Engineer: The target is major sperm protein from Strongyloidea, or possibly one domain of it: MKIIKTGVDPHLFIRRRPIRDVNGETWESALTLQNTCQCGVLFKVKCTSNARIEIDDCADILLPGNEVQVPFRKKSAANGQDQLMVLYCLVGKQWMSEGSSAFRCWERAKKQDVITRRKIINIIEK

The starting binder is a nanobody: QVQLVESGGGSVQAGGSLRLSCAASGQTSDIYYFGWFRQAPGKEREGVAALNLKYGTTYYADSVKGRFTVSLDNAKNTVYLQMNSLKPEDTALYYCAALDKRNLRRRNTWENYYWGQGTQVTVSA

In silico complex, binder last:
Amino acid sequence: MKIIKTGVDPHLFIRRRPIRDVNGETWESALTLQNTCQCGVLFKVKCTSNARIEIDDCADILLPGNEVQVPFRKKSAANGQDQLMVLYCLVGKQWMSEGSSAFRCWERAKKQDVITRRKIINIIEK
Amino acid sequence: QVQLVESGGGSVQAGGSLRLSCAASGQTSDIYYFGWFRQAPGKEREGVAALNLKYGTTYYADSVKGRFTVSLDNAKNTVYLQMNSLKPEDTALYYCAALDKRNLRRRNTWENYYWGQGTQVTVSA
């Protein structure tokens, strides 16, 4: 199984961990997300199939230079193709000073039509 | 609880140096992130430098790379920002921030940030 990130992102550096085979039908891995800009980054990670892919800790706010690992588990797809999508937006001090969870911050971002960015991560089974 | 106290700010001429300190007290054994931020009048608070102790990584804003260095004294629970070749554009109120391991849980990001009171840095031409 290979995790392939496309393109360069000037705000968010994404690394993958080695894929670990659990039992031949289920694999574990993680994305490491690092905020590489001077403002906060509000993110969430989505996937193509909630039935095949389980994502732990799928949303957070990252201070500049901070990192988080987003673990996930995956069952095989019949067509061998699944994707993760990292959605994110840049946030300023007002968002950093509020006691709101990342989930509530995303609800506010939708209401305010904040510019969101996306990065597709392809998962290729062999 | 963690308390952060910045010190070492002041006035300096362009080209000069200052060393900021951020002393952490309280339950400091679980801290995994220290960050330095700055805010000039009328501008958003922005990240300057950071240490992530969990992953062993550092961060510097492009505007300060090569001039500023962040470091940690574990024995004193004190993080430093060495600022060299200072420019008038570096004039700002500088803040320290920290996160402990309890802030690694999702859905609880901003509530667990610890902030200092800030220390002023003024760089004259």
């Amino acid at each position: 199984m290979k995790i392939i990130k496309t393109g360069v992102d000037p705000h968010l550096f994404i690394r993958r961990r080695p894929i670990r085979d659990v039992n031949g039908e289920t694999w574990e891995s993680a994305l490491t997300l690092q905020n590489t800009c001077q403002c906060g980054v509000l993110f969430k990670v989505k996937c193509t199939s909630n039935a095949r892919i389980e994502i732990d800790d799928c949303a957070d706010i990252l201070l500049p230079g901070n990192e988080v690992q987003v673990p996930f588990r995956k069952k095989s797809a019949a067509n061998g193709q699944d994707q993760l999508m990292v959605l994110y937006c840049l946030v300023g001090k007002q968002w950093m000073s509020e006691g709101s969870s990342a989930f509530r911050c995303w609800e506010r971002a939708k209401k305010q039509d904040v510019i969101t960015r996306r990065k597709i991560i392809n998962i290729i089974e062999k | 609880q963690v308390q952060l106290v910045e010190s070492g700010g002041g006035s300096v001429q362009a080209g000069g140096s200052l060393r900021l300190s951020c002393a952490a007290s309280g339950q400091t054994s679980d801290i995994y992130y220290f960050g330095w931020f700055r805010q000039a009048p009328g501008k958003e608070r922005e990240g300057v430098a950071a240490l992530n102790l969990k992953y062993g990584t550092t961060y510097y804003a492009d505007s300060v790379k090569g001039r500023f260095t962040v470091s940690l004294d574990n024995a004193k629970n004190t993080v430093y920002l060495q600022m060299n070749s200072l420019k008038p554009e570096d004039t700002a109120l500088y803040y320290c921030a920290a996160l402990d391991k309890r802030n690694l849980r999702r859905r609880n990001t901003w509530e667990n940030y610890y902030w200092g009171q800030g220390t002023q840095v003024t760089v004259s031409a």

Where does it sit?

Analyst: Numbering each chain sequentially, it covers the target's strands and loops from Glu54 to Gln69, centred on Leu63, Pro64 and Asn66, and reaches Gln38 and helical Lys93 and Met96. All structures and binding outcomes here are computed, not measured.

Engineer: How do the binder mutations Arg107→Gln and Tyr113→Trp affect the favourability of binding?

Analyst: It is predicted to fall sharply, leaving no reliable pose. In CDR3, Arg107 has no steady contact, while Tyr113 hydrogen-bonds to the target's Ile61 backbone and rests on its Leu63. Tryptophan may be too bulky there, but neither mutation is isolated.

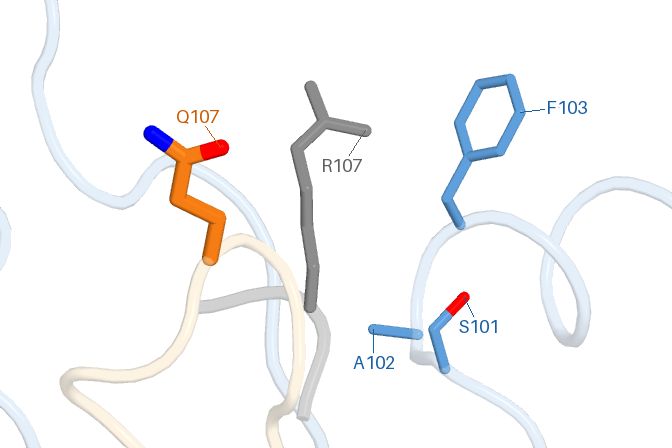
Arg107→Gln near target Ser101, Ala102 and Phe103, with the old side chain gray, the new one orange and the target blue. Only one of the repeated predictions is pictured each time, with dashes for its possible hydrogen bonds; some don't hold up in repeat predictions, and the text doesn't count them.

Engineer: Does Tyr55→Ser enhance binding?

Analyst: No, it reduces predicted binding, and the pose becomes uncertain. This CDR2 ring lies against target Glu67 and Gln69, a surface serine is probably too small to cover.

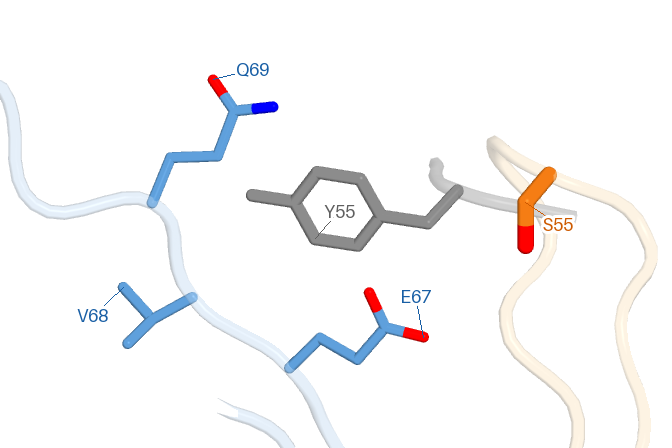
Tyr55→Ser beside target Glu67, Val68 and Gln69.

Engineer: With Tyr55→Trp and Tyr113→Pro, does the binder hold on as well as before?

Analyst: No, far less well in the prediction, with no dependable placement. Tryptophan must fit tyrosine's space against target Glu67 and Gln69, while proline gives up the ring on target Leu63 and constrains the backbone. Either could be responsible.

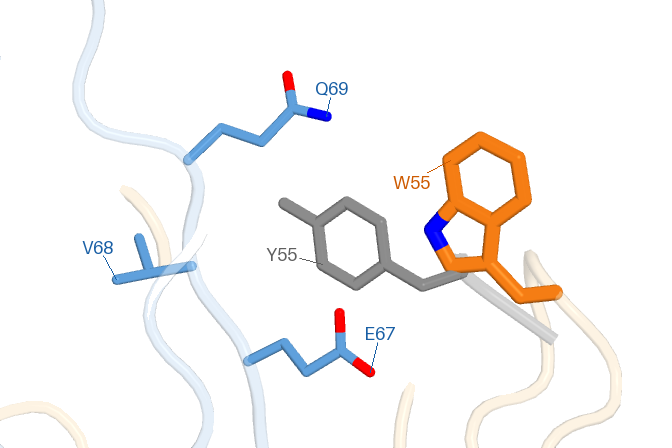
Tyr55→Trp beside target Glu67, Val68 and Gln69.

Engineer: Would you keep Leu53→Ile with Trp110→Glu?

Analyst: Drop them; modelled binding suffers badly and the pose is unresolved. Leu53 in CDR2 has no steady contact, and Trp110 in CDR3 only grazes target Glu98 and Ser100, so the contacts don't explain it.

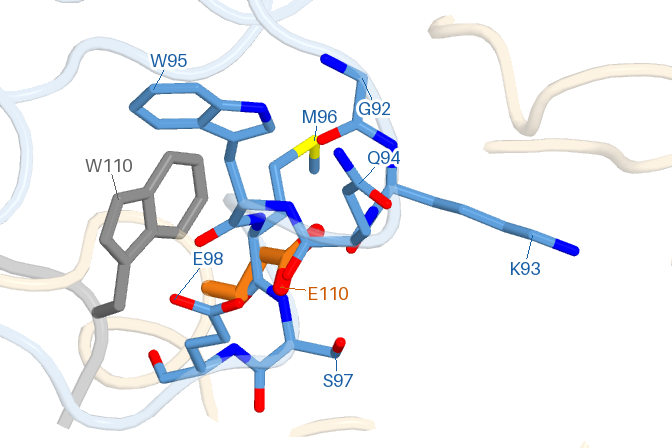
Trp110→Glu near target residues Gly92 to Glu98.

Engineer: What does Glu111→Ser do to the favourability of binding?

Analyst: It goes up in the prediction, and this becomes the working design. The CDR3 glutamate only brushes target Gly99 and Ser100, and serine makes no steady contact, but binder Tyr33 gains packing on target Pro64. Shedding a negative charge near an acidic surface may help.

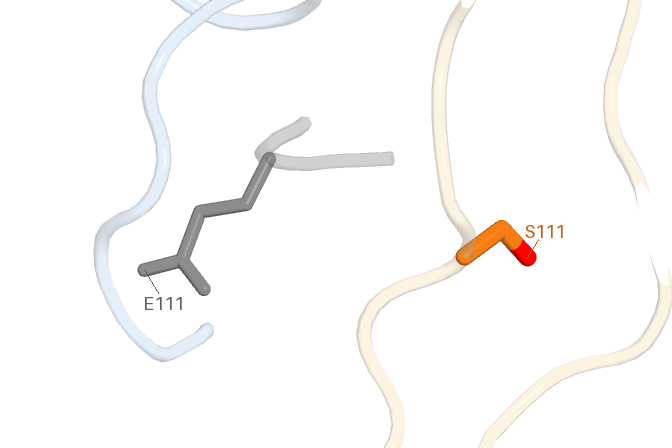
Glu111→Ser, with no target residue close enough to be drawn.

Engineer: Do Tyr33→Val and Arg106→Lys enhance binding?

Analyst: No, predicted binding drops steeply, with no trustworthy pose. Tyr33 in CDR1 nestles against target Leu63, Pro64 and Asn66 and hydrogen-bonds to the Pro64 backbone. Valine lacks that reach and donor, so I suspect it more than lysine, which keeps CDR3 Arg106's charge beside target Asp56.

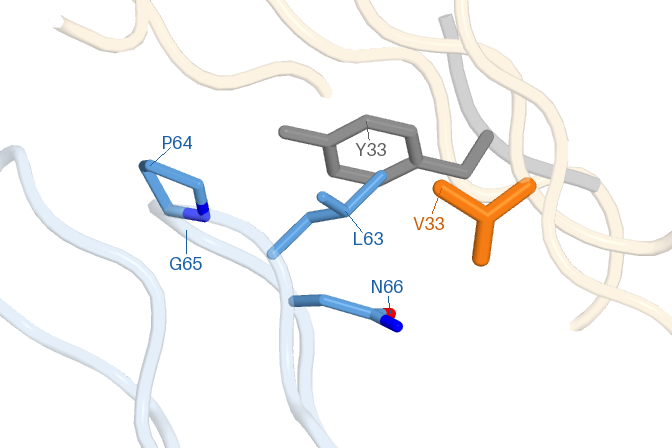
Tyr33→Val beside target Leu63, Pro64, Gly65 and Asn66.

Engineer: Does Tyr33→Phe hold on as well as the working design?

Analyst: No, it is expected to hold far less well, and its placement is uncertain. Only the hydroxyl is removed, suggesting that the hydrogen bond to the target's Pro64 backbone matters and a ring alone is insufficient.

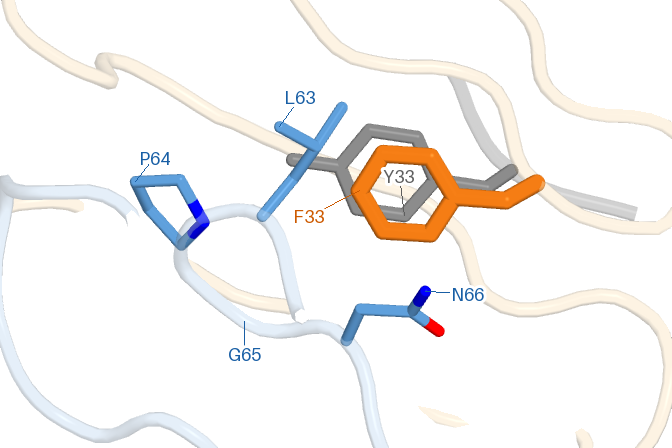
Tyr33→Phe beside target Leu63, Pro64, Gly65 and Asn66.

Engineer: Keep or drop Asn52→Tyr with Tyr59→Leu?

Analyst: Drop them; computed binding suffers heavily and no clear pose emerges. In CDR2, Asn52 hydrogen-bonds to target Asn66, while Tyr59 bonds to the target's Cys37 backbone and covers its Pro64 and Gly65. Leucine cannot supply that bond, and tyrosine may crowd position 52; their effects are inseparable here.

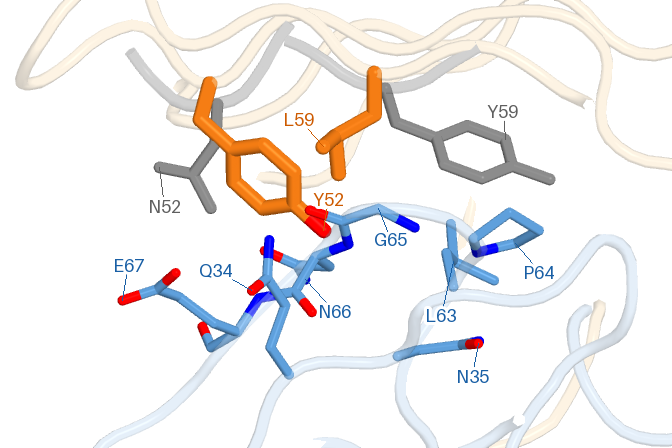
Asn52→Tyr and Tyr59→Leu near target Asn35 and Leu63 to Glu67.

Engineer: How does the favourability of binding respond to Tyr33→Asp and Tyr113→Arg?

Analyst: It falls steeply in the model, without a credible pose. Both rings touch target Leu63, and Tyr113 now also meets target Met96. Charged replacements probably suit this greasy patch poorly.

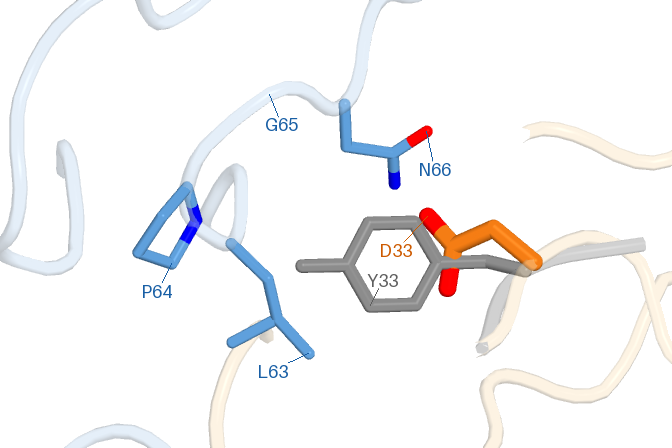
Tyr33→Asp beside target Leu63, Pro64, Gly65 and Asn66.

Engineer: Is binding enhanced by Trp110→Leu and Tyr113→Trp?

Analyst: No, predicted binding is greatly reduced and the pose is again doubtful. Here Trp110 leans on target Ser100 and Ser101, and Tyr113 on target Leu63 and Met96. Both variants with Trp113 fare badly, hinting at crowding, though each carries another mutation.

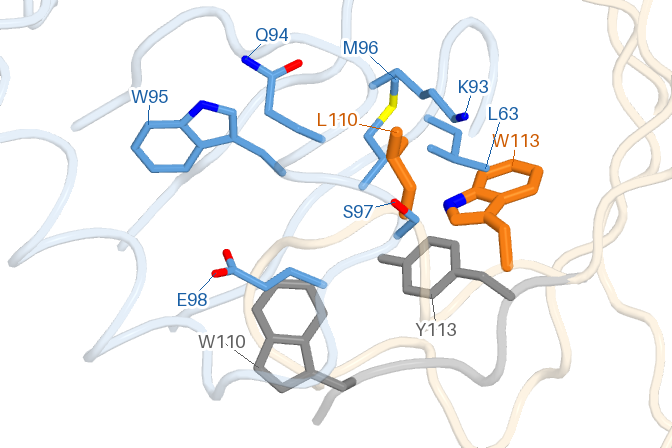
Trp110→Leu and Tyr113→Trp near target Leu63 and Lys93 to Glu98.

Engineer: With Arg106→Gly and Tyr113→Phe, does it still hold on as well?

Analyst: Yes, and even better by prediction, so both join the working design. Phe113 keeps target Leu63 and Met96 and adds Ile61 and Ser97, plausibly suiting this largely nonpolar patch. Glycine leaves target Asp56, which binder Arg107 takes over, while binder Tyr33 loses its Pro64 packing. Neither mutation earns sole credit.

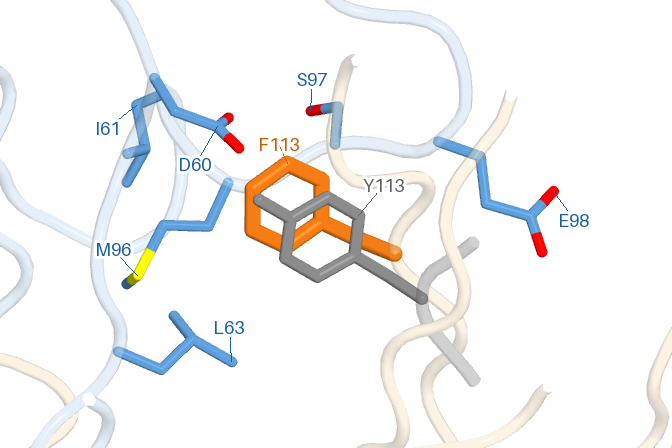
Tyr113→Phe among target Ile61, Leu63, Met96 and Ser97.

Engineer: Would you keep Leu99→Ser with Trp110→Glu?

Analyst: Keep them; modelled binding improves, giving a new working design. Ser99 in CDR3 gives up leucine's contact with target Leu63, and position 110 only skims target Asp60 and Ala102 before and after, with glutamate also brushing Ser100 and Ser101. The gains appear elsewhere: binder Tyr32 meets target Asn66, Tyr33 regains target Pro64, and Phe113 reaches target Ser100, perhaps because the loops resettle. Glu110's earlier poor showing may therefore reflect Ile53 or the different background.

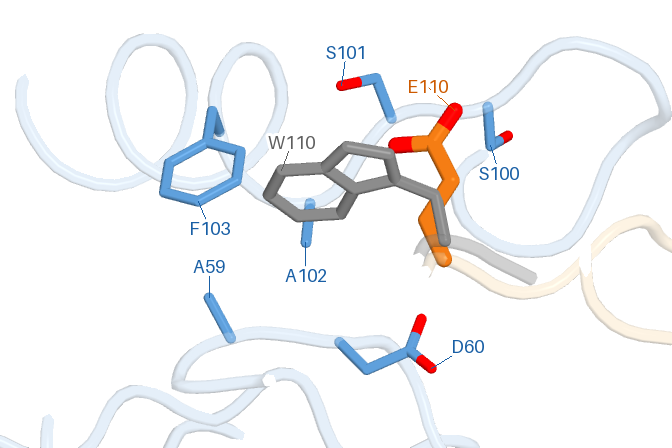
Trp110→Glu near target Ala59, Asp60 and Ser100 to Phe103.

Engineer: How do Asn108→Arg and Thr109→Tyr affect the favourability of binding?

Analyst: It is predicted to stay about level, so the working design stands. Both CDR3 residues hydrogen-bond to target Asp57. Arg108 merely grazes it, and Tyr109 keeps only the bond from its own backbone. Binder Arg107 no longer lies close to the target's like-charged Arg73, which may offset those losses.

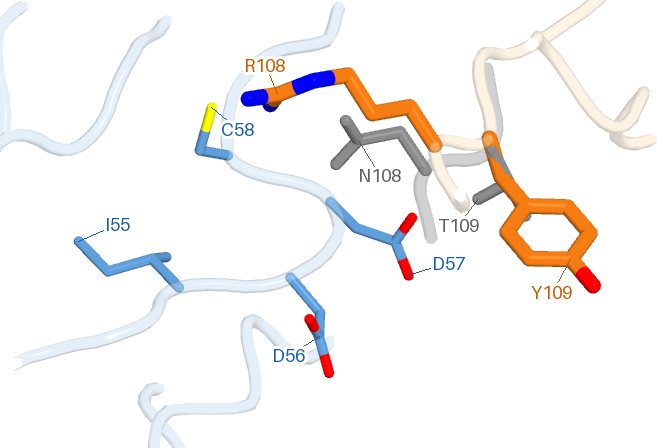
Asn108→Arg and Thr109→Tyr beside target Ile55 to Cys58.

Engineer: Does Arg107→Tyr enhance binding?

Analyst: No, it reduces computed binding. Tyrosine makes no steady contact, and binder Asn108 loses its bond to the target's Asp57 backbone. Arginine's place against acidic target Asp56 apparently outweighs any repulsion from target Arg73.

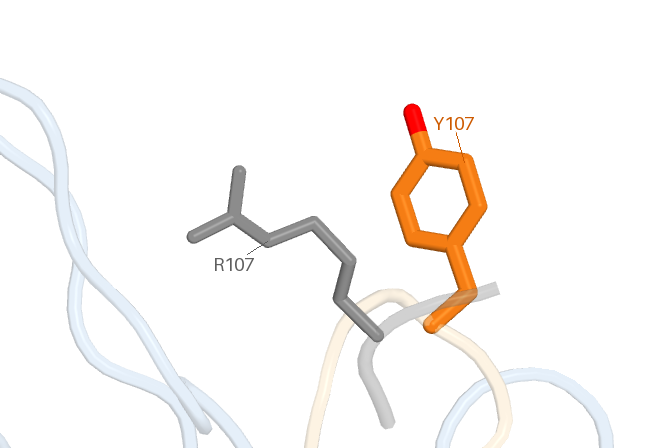
Arg107→Tyr, with no target residue close enough to be drawn.

Engineer: Does a variant with Tyr33→Leu and Thr109→Ser hold on as well?

Analyst: No, it is predicted to hold far less well, with no settled pose. Serine retains a hydroxyl that could serve target Asp57, whereas leucine cannot bond to the target's Pro64 backbone. Position 33 is the likelier cause.

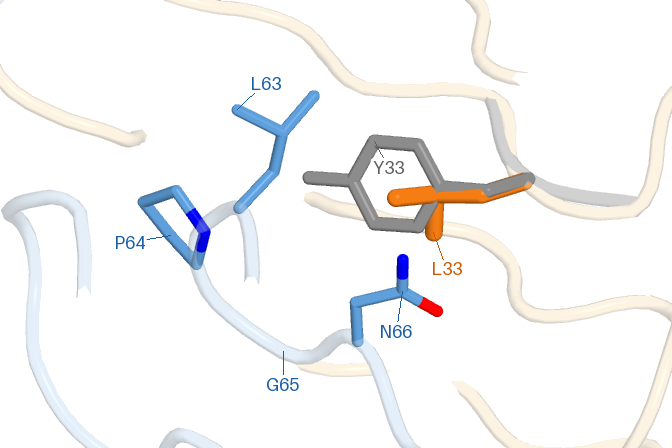
Tyr33→Leu beside target Leu63, Pro64, Gly65 and Asn66.

Engineer: Keep or drop Asn108→Thr?

Analyst: Either way; predicted binding hardly shifts, and the working design retains asparagine. Threonine loses the hydrogen bond to the target's Asp57 backbone and only brushes that residue, so the bond seems dispensable.

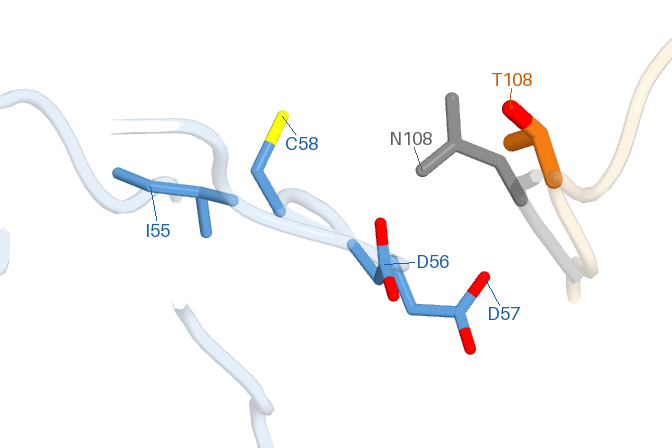
Asn108→Thr beside target Ile55 to Cys58.

Engineer: What happens to the favourability of binding with Tyr33→Phe and Tyr59→Leu?

Analyst: It drops sharply in the prediction, and no convincing pose remains. The pair removes the hydroxyls that bond to the target's Pro64 and Cys37 backbones. Phe33 alone was already very damaging, so Leu59's share is unknown.

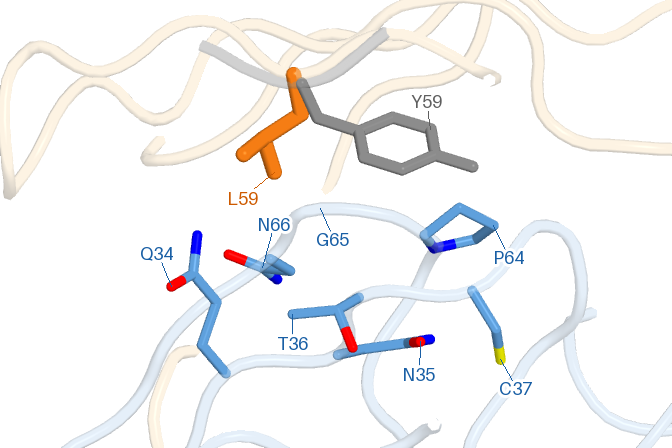
Tyr59→Leu near target Thr36, Cys37, Pro64 and Gly65.

Engineer: Which design comes out best?

Analyst: The one carrying Leu99→Ser, Arg106→Gly, Trp110→Glu, Glu111→Ser and Tyr113→Phe, with a confidently modelled interface and far better predicted binding than the start: QVQLVESGGGSVQAGGSLRLSCAASGQTSDIYYFGWFRQAPGKEREGVAALNLKYGTTYYADSVKGRFTVSLDNAKNTVYLQMNSLKPEDTALYYCAASDKRNLRGRNTESNFYWGQGTQVTVSA

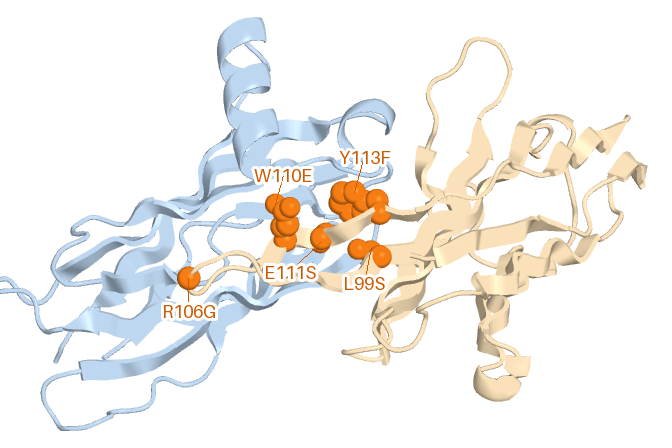
The whole final complex, target pale blue and binder pale orange, with side chains that differ from the start as orange spheres.

Engineer: So what does this target want from a binder?

Analyst: The predictions favour tyrosine at binder position 33, its ring on target Leu63, Pro64 and Asn66 and its hydroxyl bonded to the backbone. They favour Tyr55 against target Glu67 and Gln69, and Phe113 on the nonpolar patch of target Ile61, Leu63 and Met96. Binder Asn52 and Tyr59 supply hydrogen bonds worth preserving, though neither is changed alone, and framework Glu46 and Gly47 hold target Gln38.

Along the target's acidic stretch, they favour positive or polar binder residues: Arg107 on Asp56, Thr109 on Asp57, and Lys101 and Ser111, which in the best design make a salt bridge and hydrogen bonds with Asp60. Position 108 tolerates change.

They argue against replacing Tyr33, shrinking Tyr55 to serine, putting tyrosine at 107 or keeping glutamate at 111. With less certainty, since these come only in pairs, they also disfavour tryptophan, proline or arginine at 113.